# Recognition of a DUF7684 domain by a helical minibinder

A glutamate projected from one helix of the target, a DUF7684 domain-containing protein from an unclassified Oleiphilus, placing a negative charge right beside a patch of leucine, valine and isoleucine. Next to this patch ran a strand with backbone groups available for hydrogen bonding. An 84-residue minibinder was modelled against this surface and varied in a series of candidates, each made from the best design so far, called the current lead, and compared with it. All structures and binding outcomes here were computed, and none was measured.

Target sequence: MSLDLLCRYHNDAVYACFLPSFDQSIPTFDIGSQHFICFIGGDFRPISDGKLARLASDLLAQGACYFVCWGSDSERFHDLIEDMLLGDVARSAEEAIVMNSWHVYSDLSEALLFFLCHASPSSSYTEQSISRVAITLAQEDNSKIIQTFLSQPELYVD

Starting binder sequence: GREEEIRRLSEEVYEEVRRELPEAFERLSEEQIRAIIRYYAHKYVEHRNRGIPLEEFEGERYPSEELSDAENIANFVLHYLRNL

In silico complex, binder last:
Amino acid sequence: MSLDLLCRYHNDAVYACFLPSFDQSIPTFDIGSQHFICFIGGDFRPISDGKLARLASDLLAQGACYFVCWGSDSERFHDLIEDMLLGDVARSAEEAIVMNSWHVYSDLSEALLFFLCHASPSSSYTEQSISRVAITLAQEDNSKIIQTFLSQPELYVD
Amino acid sequence: GREEEIRRLSEEVYEEVRRELPEAFERLSEEQIRAIIRYYAHKYVEHRNRGIPLEEFEGERYPSEELSDAENIANFVLHYLRNL
């Protein structure tokens, strides 16, 4: 799967990635920054906890520092991420806090607006250049909407 | 600043957790509980400042405007610890 650079929004590079199946590994991102704010959109209901935990772990290992989870059953994915983060924090007392939010009842456009404008990582990342990566799981129609929105965000953001 | 606010809130929440759920300290160390508190304090401060609720449906539980910041954080922490 390719990672498509869609725009630069207030100096943040914004990318999109479509994962057509739940069994597919995420690619290694070449995004030019150590960390990224991650939107994950899809229907999480058919995906096992084990696969979701693997996905979250892979994204964390690549530098995800904020997860914006959107779609049906996205709270379950959020809660899995939170349990992983709390396990790490409790064990290591790390200071770099990874943030997350879930958005099951927002329209896709509202969730994307949050992703662009309100999803701000903890202050431990403030001295770094940070990219934004929007990942769509399986739902090709949503992937096209996300790409359209994020290619010209000024049309949707006031 | 923000770090000082998070530290202050975390200490206030720690005292409440010790009062309300002393048995959590039998399962987890003091350091583990302080780390959990710091996580929720940080998450709360980020979302409070942006006006976005932490939970939008099912229980309809947003941070309460009638509770202090420390009380809201404590509610999130206690909920997590009680469900471990």

## The third helix and the target's glutamate

In the starting model, the binder's third helix supplied most of the interface. Its Tyr40 and Lys43 converged on target Glu82, while its Ala35, Ile36 and Tyr39 covered the nonpolar patch formed by target Leu86, Val89 and Ile97.

Carrying valine in place of Tyr40, glutamine in place of Glu46 and lysine in place of Arg50, the first candidate was predicted to attach far less firmly. Tyr40 had hydrogen-bonded to target Glu82 and rested on Leu86, while Glu46 and Arg50 had lain against target Met99 and Ser120, respectively. No reliable bound arrangement emerged. Valine could not have supplied the hydrogen bond, but the loss could not be assigned to any single change.

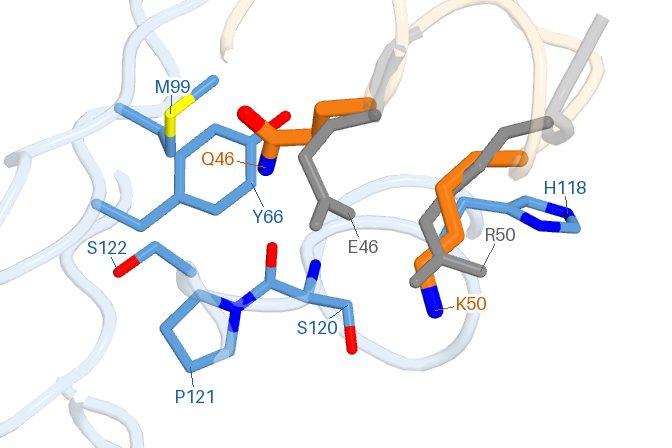
Glutamine in place of Glu46 and lysine in place of Arg50 are laid onto the earlier pose near target Met99 and Ser120, with old side chains in gray, new ones in orange and target residues in blue. Throughout, dashed lines are the polar contacts of just the one model drawn; the text goes by what most predictions agree on, which may be fewer bonds.

With tyrosine in place of Lys43, predicted binding was much weaker. The lysine had formed a salt bridge with target Glu82, a hydrogen bond with Asn100 and a nonpolar contact with Met99. The candidate could not be placed with confidence, but a bulky, neutral ring was probably a poor substitute for a flexible chain with a positive tip. The starting design remained the current lead.

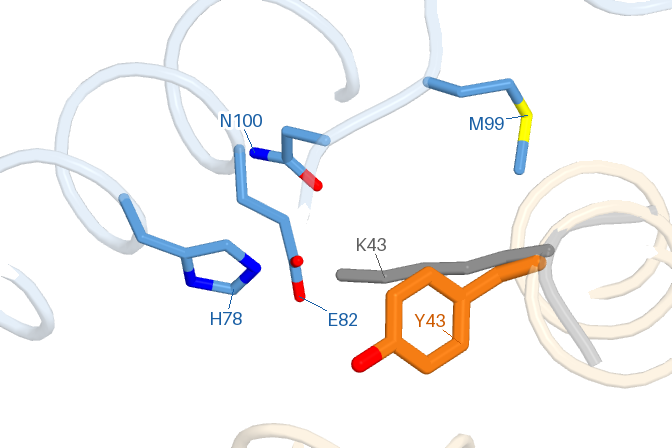
Tyrosine in place of Lys43 is laid onto the earlier pose beside target His78, Glu82, Met99 and Asn100.

The modelled interaction benefited greatly from arginine in place of Tyr40, valine in place of Ile52 and serine in place of Glu56. Arg40 made a salt bridge to target Glu82 where tyrosine had made a hydrogen bond, and it still lay against Leu86. Val52 settled onto target Phe114, which isoleucine had only grazed. Ser56 formed a backbone-to-backbone hydrogen bond with target Trp102, whereas the glutamate had merely brushed His103.

The binder also shifted, bringing its Gln32 into a hydrogen bond with the backbone of target Ala90. Arginine's charged tip and long stem plausibly suited an acid next to a leucine, although the three changes were not separated. All were carried forward in the new lead.

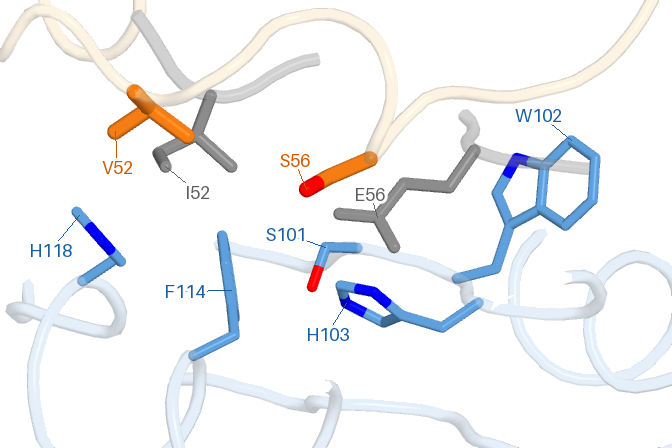
Serine in place of Glu56 and valine in place of Ile52 appear near target Trp102, His103 and Phe114, with the old binder laid onto the new pose.

## Along the target's strand

Given tryptophan in place of Glu46, aspartate in place of Ser56 and arginine in place of Glu58, the binder was expected to hold far less firmly. In the current lead, Glu46 hydrogen-bonded to target Ser122 and Ser123, Ser56 paired with the backbone of target Trp102, and Glu58 just reached that same tryptophan. The candidate had no dependable pose. A large indole may have fitted badly against the serine loop, but the other changes could also have been responsible.

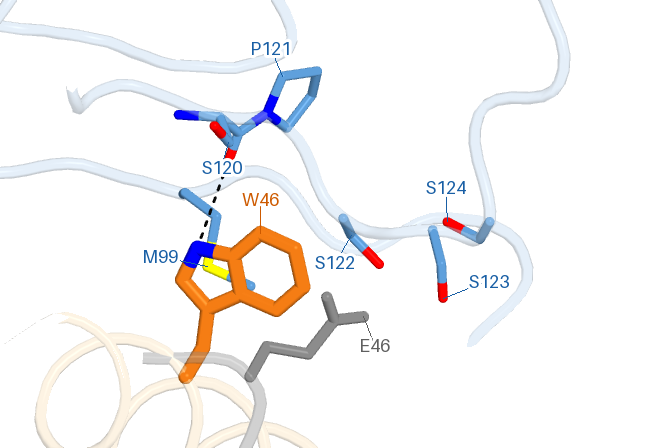
Tryptophan in place of Glu46 is shown with target Met99 and the stretch from Ser120 to Ser124.

Computed binding with tyrosine in place of Phe57 was about the same. The phenylalanine had leaned on target Ser101, whereas the tyrosine only skimmed His78, Asn100 and Trp102. Elsewhere, binder Ile36 gained contact with target Leu86. The added hydroxyl apparently found no useful partner, and the change was not kept.

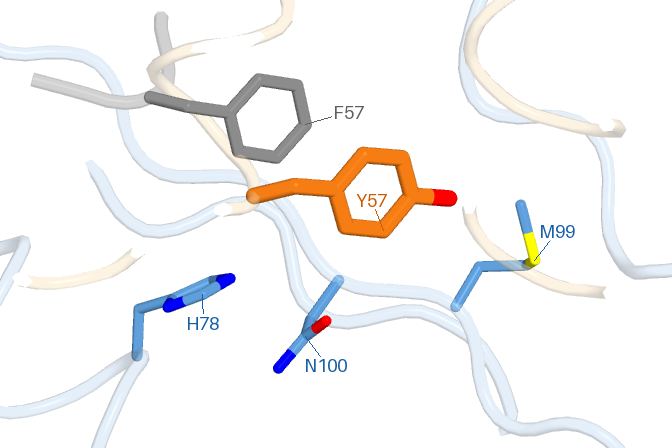
Tyrosine in place of Phe57 appears near target His78, Met99 and Asn100, with the old binder laid onto the new pose.

The predicted interaction suffered with methionine in place of Lys43. Methionine lay against target Met99 and Asn100, but gave up the salt bridge to Glu82 and the hydrogen bonds to Asn100 and the Val98 backbone. Other contacts came and went, and a new salt bridge from binder Arg61 to target Glu75 did not make up the difference. Since methionine resembles lysine in reach and flexibility, the result suggested that the charged amino group mattered.

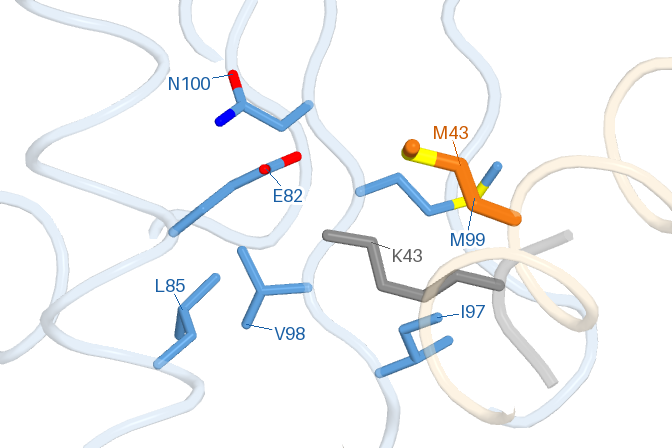
Methionine in place of Lys43 is shown among target Glu82, Ile97, Val98, Met99 and Asn100.

## The nonpolar patch and the edges of the site

Carrying glutamate in place of Gln32 and asparagine in place of Glu58, the binder was predicted to attach less firmly. Gln32 had hydrogen-bonded to the backbone of target Ala90. The candidate adopted a different pose, with Glu32 against target Gly50, Lys51 and Arg54 and with Asn58 making no lasting contact. A carboxylate cannot donate a hydrogen bond as an amide can, and it may have been drawn toward those basic residues, though neither change was tested alone.

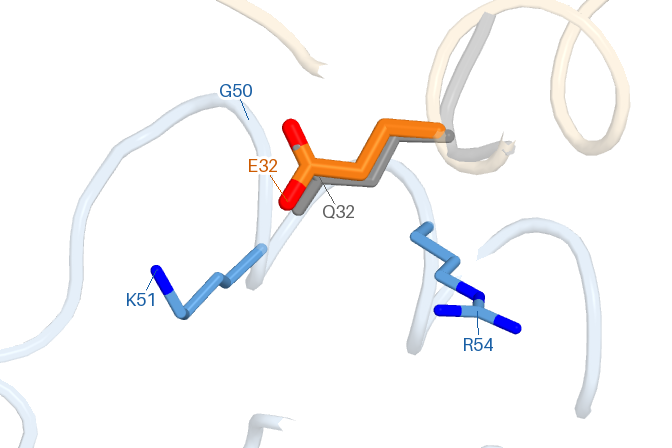
Glutamate in place of Gln32 appears beside target Gly50, Lys51 and Arg54, with the old binder laid onto the new pose.

With glutamate in place of Tyr39 and asparagine in place of Glu58, modelled binding was far weaker. Tyr39 had nestled among target Leu85, Leu86, Val89 and Ile97 while hydrogen-bonding to the Val98 backbone. No trustworthy complex was obtained. Putting a charge into so nonpolar a setting seemed the likelier cause, since Glu58 had hardly engaged the target.

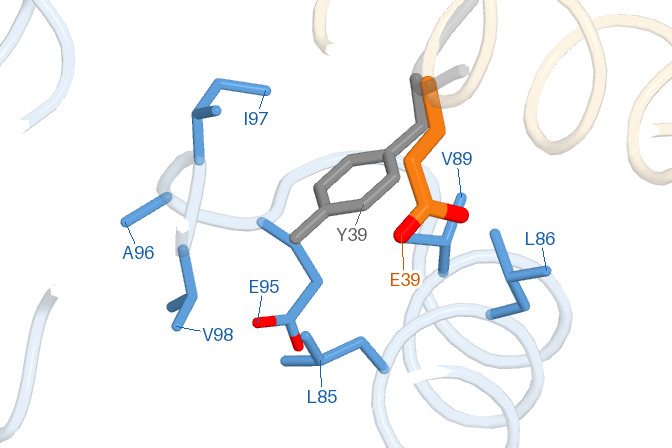
Glutamate in place of Tyr39 is laid onto the earlier pose among target Leu85, Leu86, Val89, Ile97 and Val98.

The computed interaction was essentially unaffected by phenylalanine in place of Val52. Valine had touched target Phe114 from a binder loop, and the larger ring found no consistent partner. That contact therefore appeared to contribute little. The current lead kept its valine.

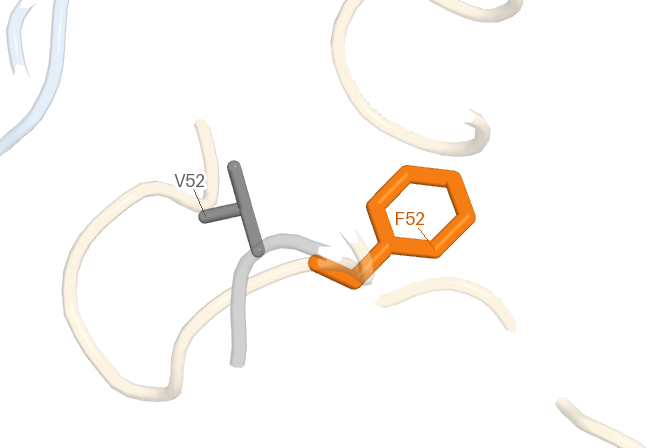
Phenylalanine in place of Val52 is shown with the old binder laid onto the new pose and no target residue near enough to be drawn.

Bearing tyrosine in place of Phe76, the binder was expected to attach more firmly. This position on the binder's fifth helix had made no persistent contact, but the tyrosine reached target Glu82. Its hydroxyl probably gave the ring extra reach and a polar edge better suited to an acidic surface, although no hydrogen bond appeared in this model. The candidate became the current lead.

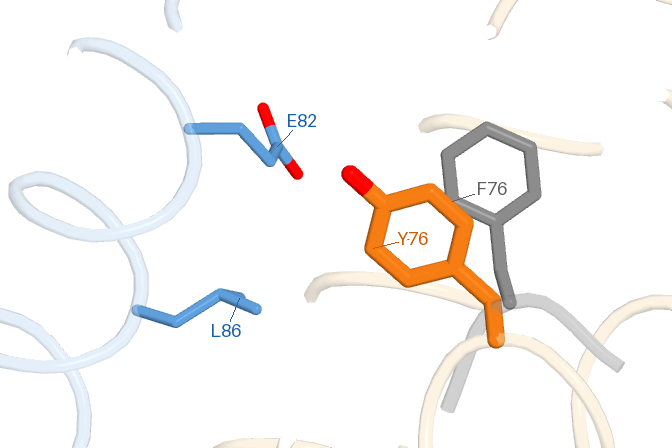
Tyrosine in place of Phe76 is shown with target Glu82 and Leu86.

## The pocket around binder position 39

Predicted binding was much weaker with leucine in place of Arg38, tryptophan in place of Tyr39 and lysine in place of Glu55. Tryptophan covered the same nonpolar residues as tyrosine and also met target Glu82, but it lost the hydrogen bond to the Val98 backbone. Binder Arg40 came away from target Leu86. Position 38 had no regular contact before or after, and position 55 lost only glancing ones with target Trp102 and Tyr105. The contacts thus pointed to the tryptophan without proving it responsible.

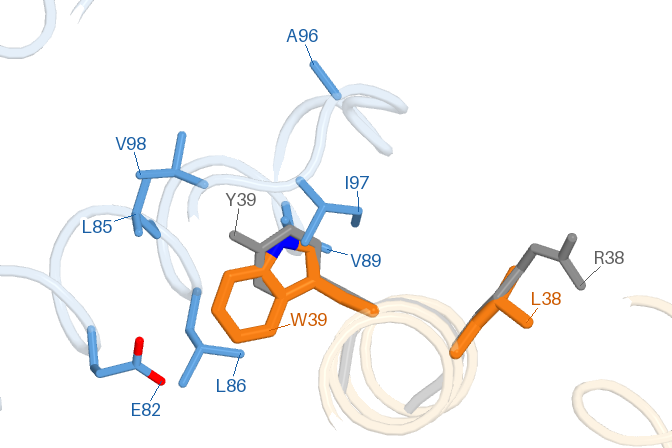
Tryptophan in place of Tyr39 and leucine in place of Arg38 are shown with target Glu82, Leu85, Leu86, Val89, Ile97 and Val98.

The modelled interaction suffered badly with arginine in place of Tyr39. Arginine retained the hydrogen bond to the backbone of target Val98 and added a salt bridge to Glu82, yet of the nonpolar patch it touched only Leu85. The binder shifted, gaining contact with target Tyr66 through His47, while its Gln32 and Ile36 left target Ala90. Polar bonds apparently could not replace the broad packing of the ring.

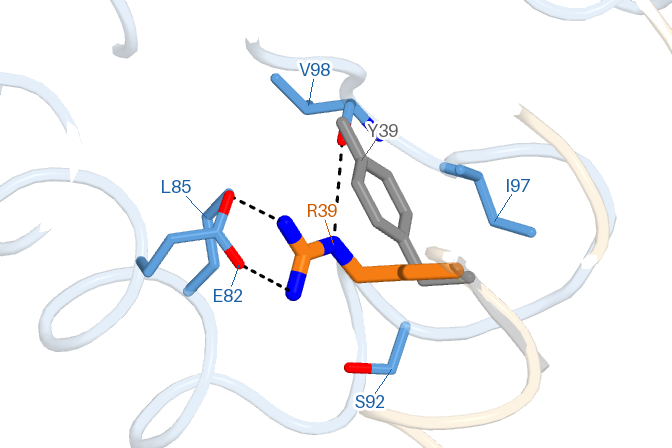
Arginine in place of Tyr39 appears near target Glu82, Leu85, Ile97 and Val98, with the old binder laid onto the new pose.

Carrying phenylalanine in place of Tyr39, the binder was predicted to attach far less firmly. The ring still sat among target Leu85, Leu86, Val89 and Ile97, and the only contact lost was the hydrogen bond to the Val98 backbone. This candidate isolated the hydroxyl. A backbone group shielded from water without a partner is costly, which may explain why removing one oxygen had so large an effect.

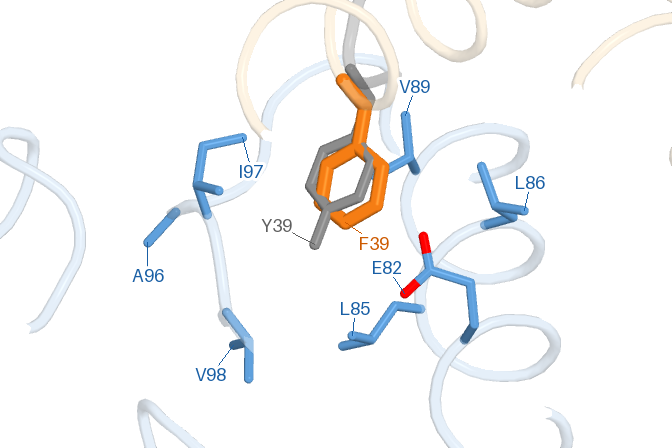
Phenylalanine in place of Tyr39 is shown among target Leu85, Leu86, Val89, Ile97 and Val98.

With glutamate in place of Tyr39 as the sole change, computed binding was far weaker. No convincing pose emerged, so this change was enough to disrupt the model without the earlier accompanying Asn58. Glutamate lacked the ring that had covered the patch, and its charge would probably have been unwelcome near target Glu82.

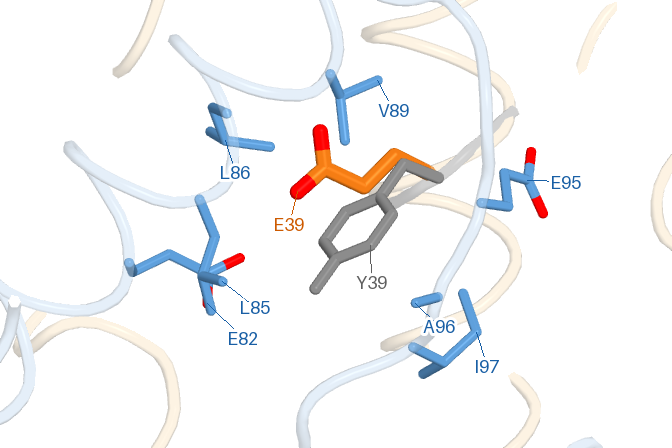
Glutamate in place of Tyr39 is laid onto the earlier pose near target Glu82, Leu85, Leu86, Val89 and Ile97.

The predicted interaction suffered heavily with phenylalanine in place of both Tyr39 and Lys43. Phe39 kept only target Leu85, Phe43 kept only target Met99, and the polar bonds of both positions vanished. The binder shifted, losing target Ala90 and gaining Tyr66 and His118. Greater hydrophobicity seemed no substitute for the directional bonds that had located the helix. The current lead retained Tyr39 and Lys43.

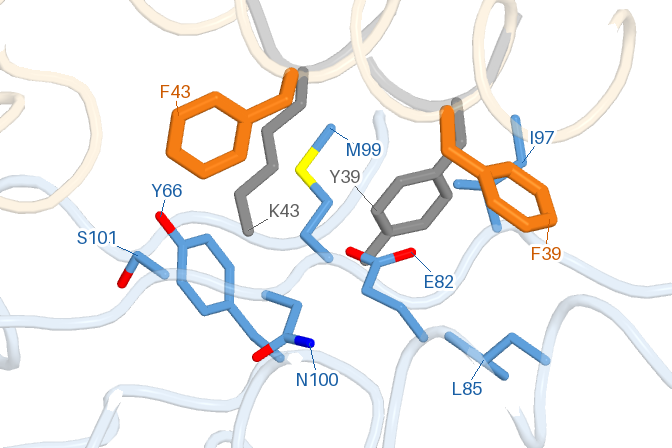
Phenylalanines in place of Tyr39 and Lys43 appear near target Glu82, Leu85, Ile97 and Met99, with the old binder laid onto the new pose.

## Polar contacts to the target's helix and strand

Given leucine in place of Arg61, the binder was expected to hold much less firmly. Arg61 had reached from a binder loop to form a salt bridge with target Asp79, and leucine made no stable contact at all. Although it lay outside the binder's main helix, this charge pair appeared to be an important anchor. The arginine stayed.

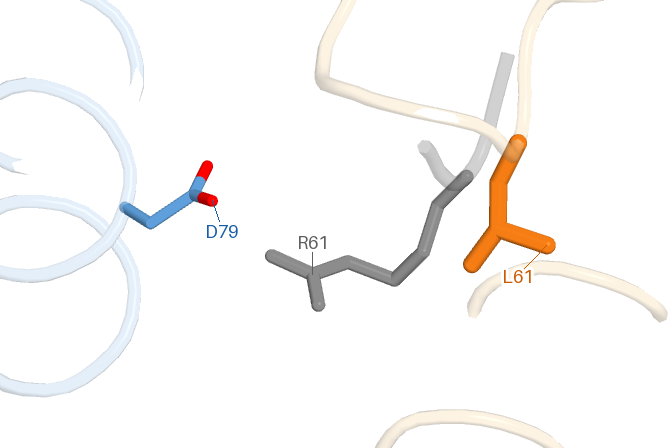
Leucine in place of Arg61 is shown with target Asp79.

Modelled binding with arginine in place of Lys43 and aspartate in place of Glu46 was far weaker. Arg43 preserved the salt bridge to target Glu82, but lost Ile97 and hydrogen-bonded to the backbone of Asn100 instead of Val98. The shorter Asp46 no longer reached target Ser122. Binder Tyr39, Arg40 and Tyr76 also lost some packing. Both changes conserved charge, so length and shape presumably mattered at one position or both, and neither change was kept.

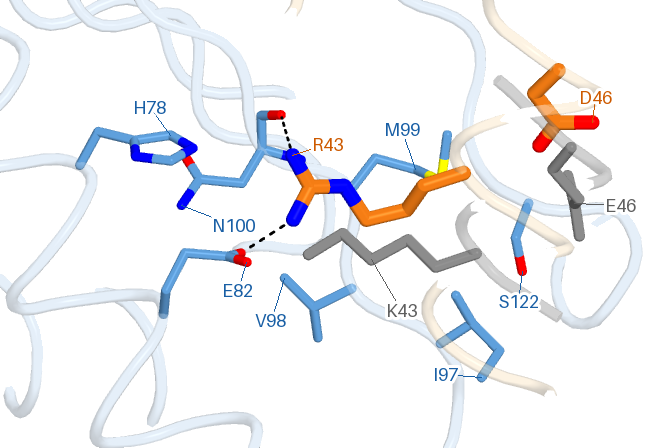
Arginine in place of Lys43 and aspartate in place of Glu46 are shown with target Glu82, Val98, Met99, Asn100 and Ser122.

The computed interaction benefited from asparagine in place of Ser56 and alanine in place of Pro63. Asn56 maintained the backbone pairing with target Trp102, added a side-chain hydrogen bond to that backbone and rested against His103. Elsewhere, hydrogen bonds appeared from binder Tyr39 to the backbone of target Ala96, from binder His47 to target Tyr66, and from binder Tyr76 to target Asp79. Position 63 had no sustained contact in either form, but removing a proline could have relaxed its loop, so asparagine could not take sole credit. Both changes were kept.

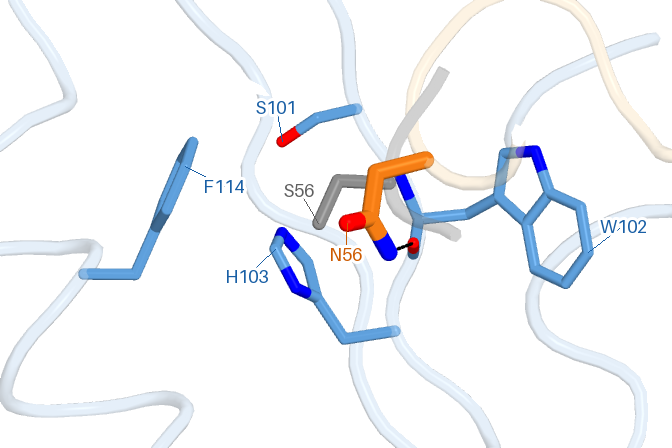
Asparagine in place of Ser56 is shown with target Ser101, Trp102, His103 and Phe114.

## The assembled interface

That candidate was the best design overall. It differed from the start by Arg40, Val52, Asn56, Ala63 and Tyr76, and it was predicted to bind far better, through a confidently modelled interface.

Final binder sequence: GREEEIRRLSEEVYEEVRRELPEAFERLSEEQIRAIIRYRAHKYVEHRNRGVPLENFEGERYASEELSDAENIANYVLHYLRNL

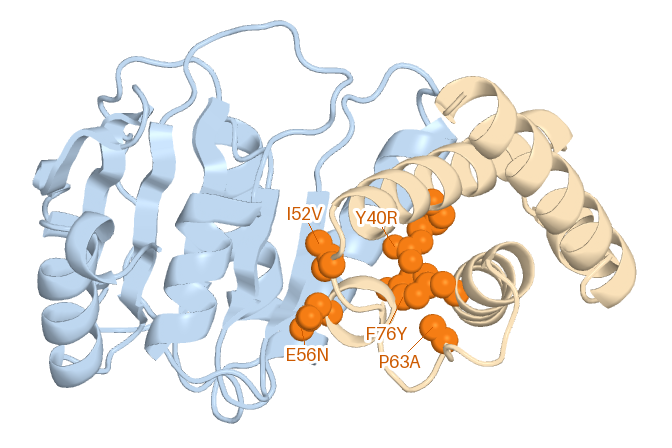
The whole final complex is shown with the target in pale blue, the binder in pale orange and the side chains that differ from the start as orange spheres.

The predictions favored a binder that served the nonpolar patch and the adjacent backbone at once. At binder position 39 that meant tyrosine, with its ring among target Leu85, Leu86, Val89 and Ile97 and its hydroxyl at the Val98 backbone. They also favored positive charge along the target's acidic helix: Lys43 facing target Glu82, Arg61 facing target Glu75 and Asp79, and probably Arg40, whose gain came alongside other changes. Against the same helix, tyrosine was preferred to phenylalanine at binder position 76.

Around this core, the best models used polar side chains of suitable reach, with Gln32 at target Ala90, Glu46 at target Ser122 and Ser123, and Asn56 at target Trp102, though each was varied only in combination. Binder positions 52 and 57 tolerated the aromatic replacements tried there without gaining from them. The predictions argued against giving up either the ring or the hydroxyl of Tyr39, against neutral residues at positions 43 and 61, and against assuming that side chains of like charge were interchangeable.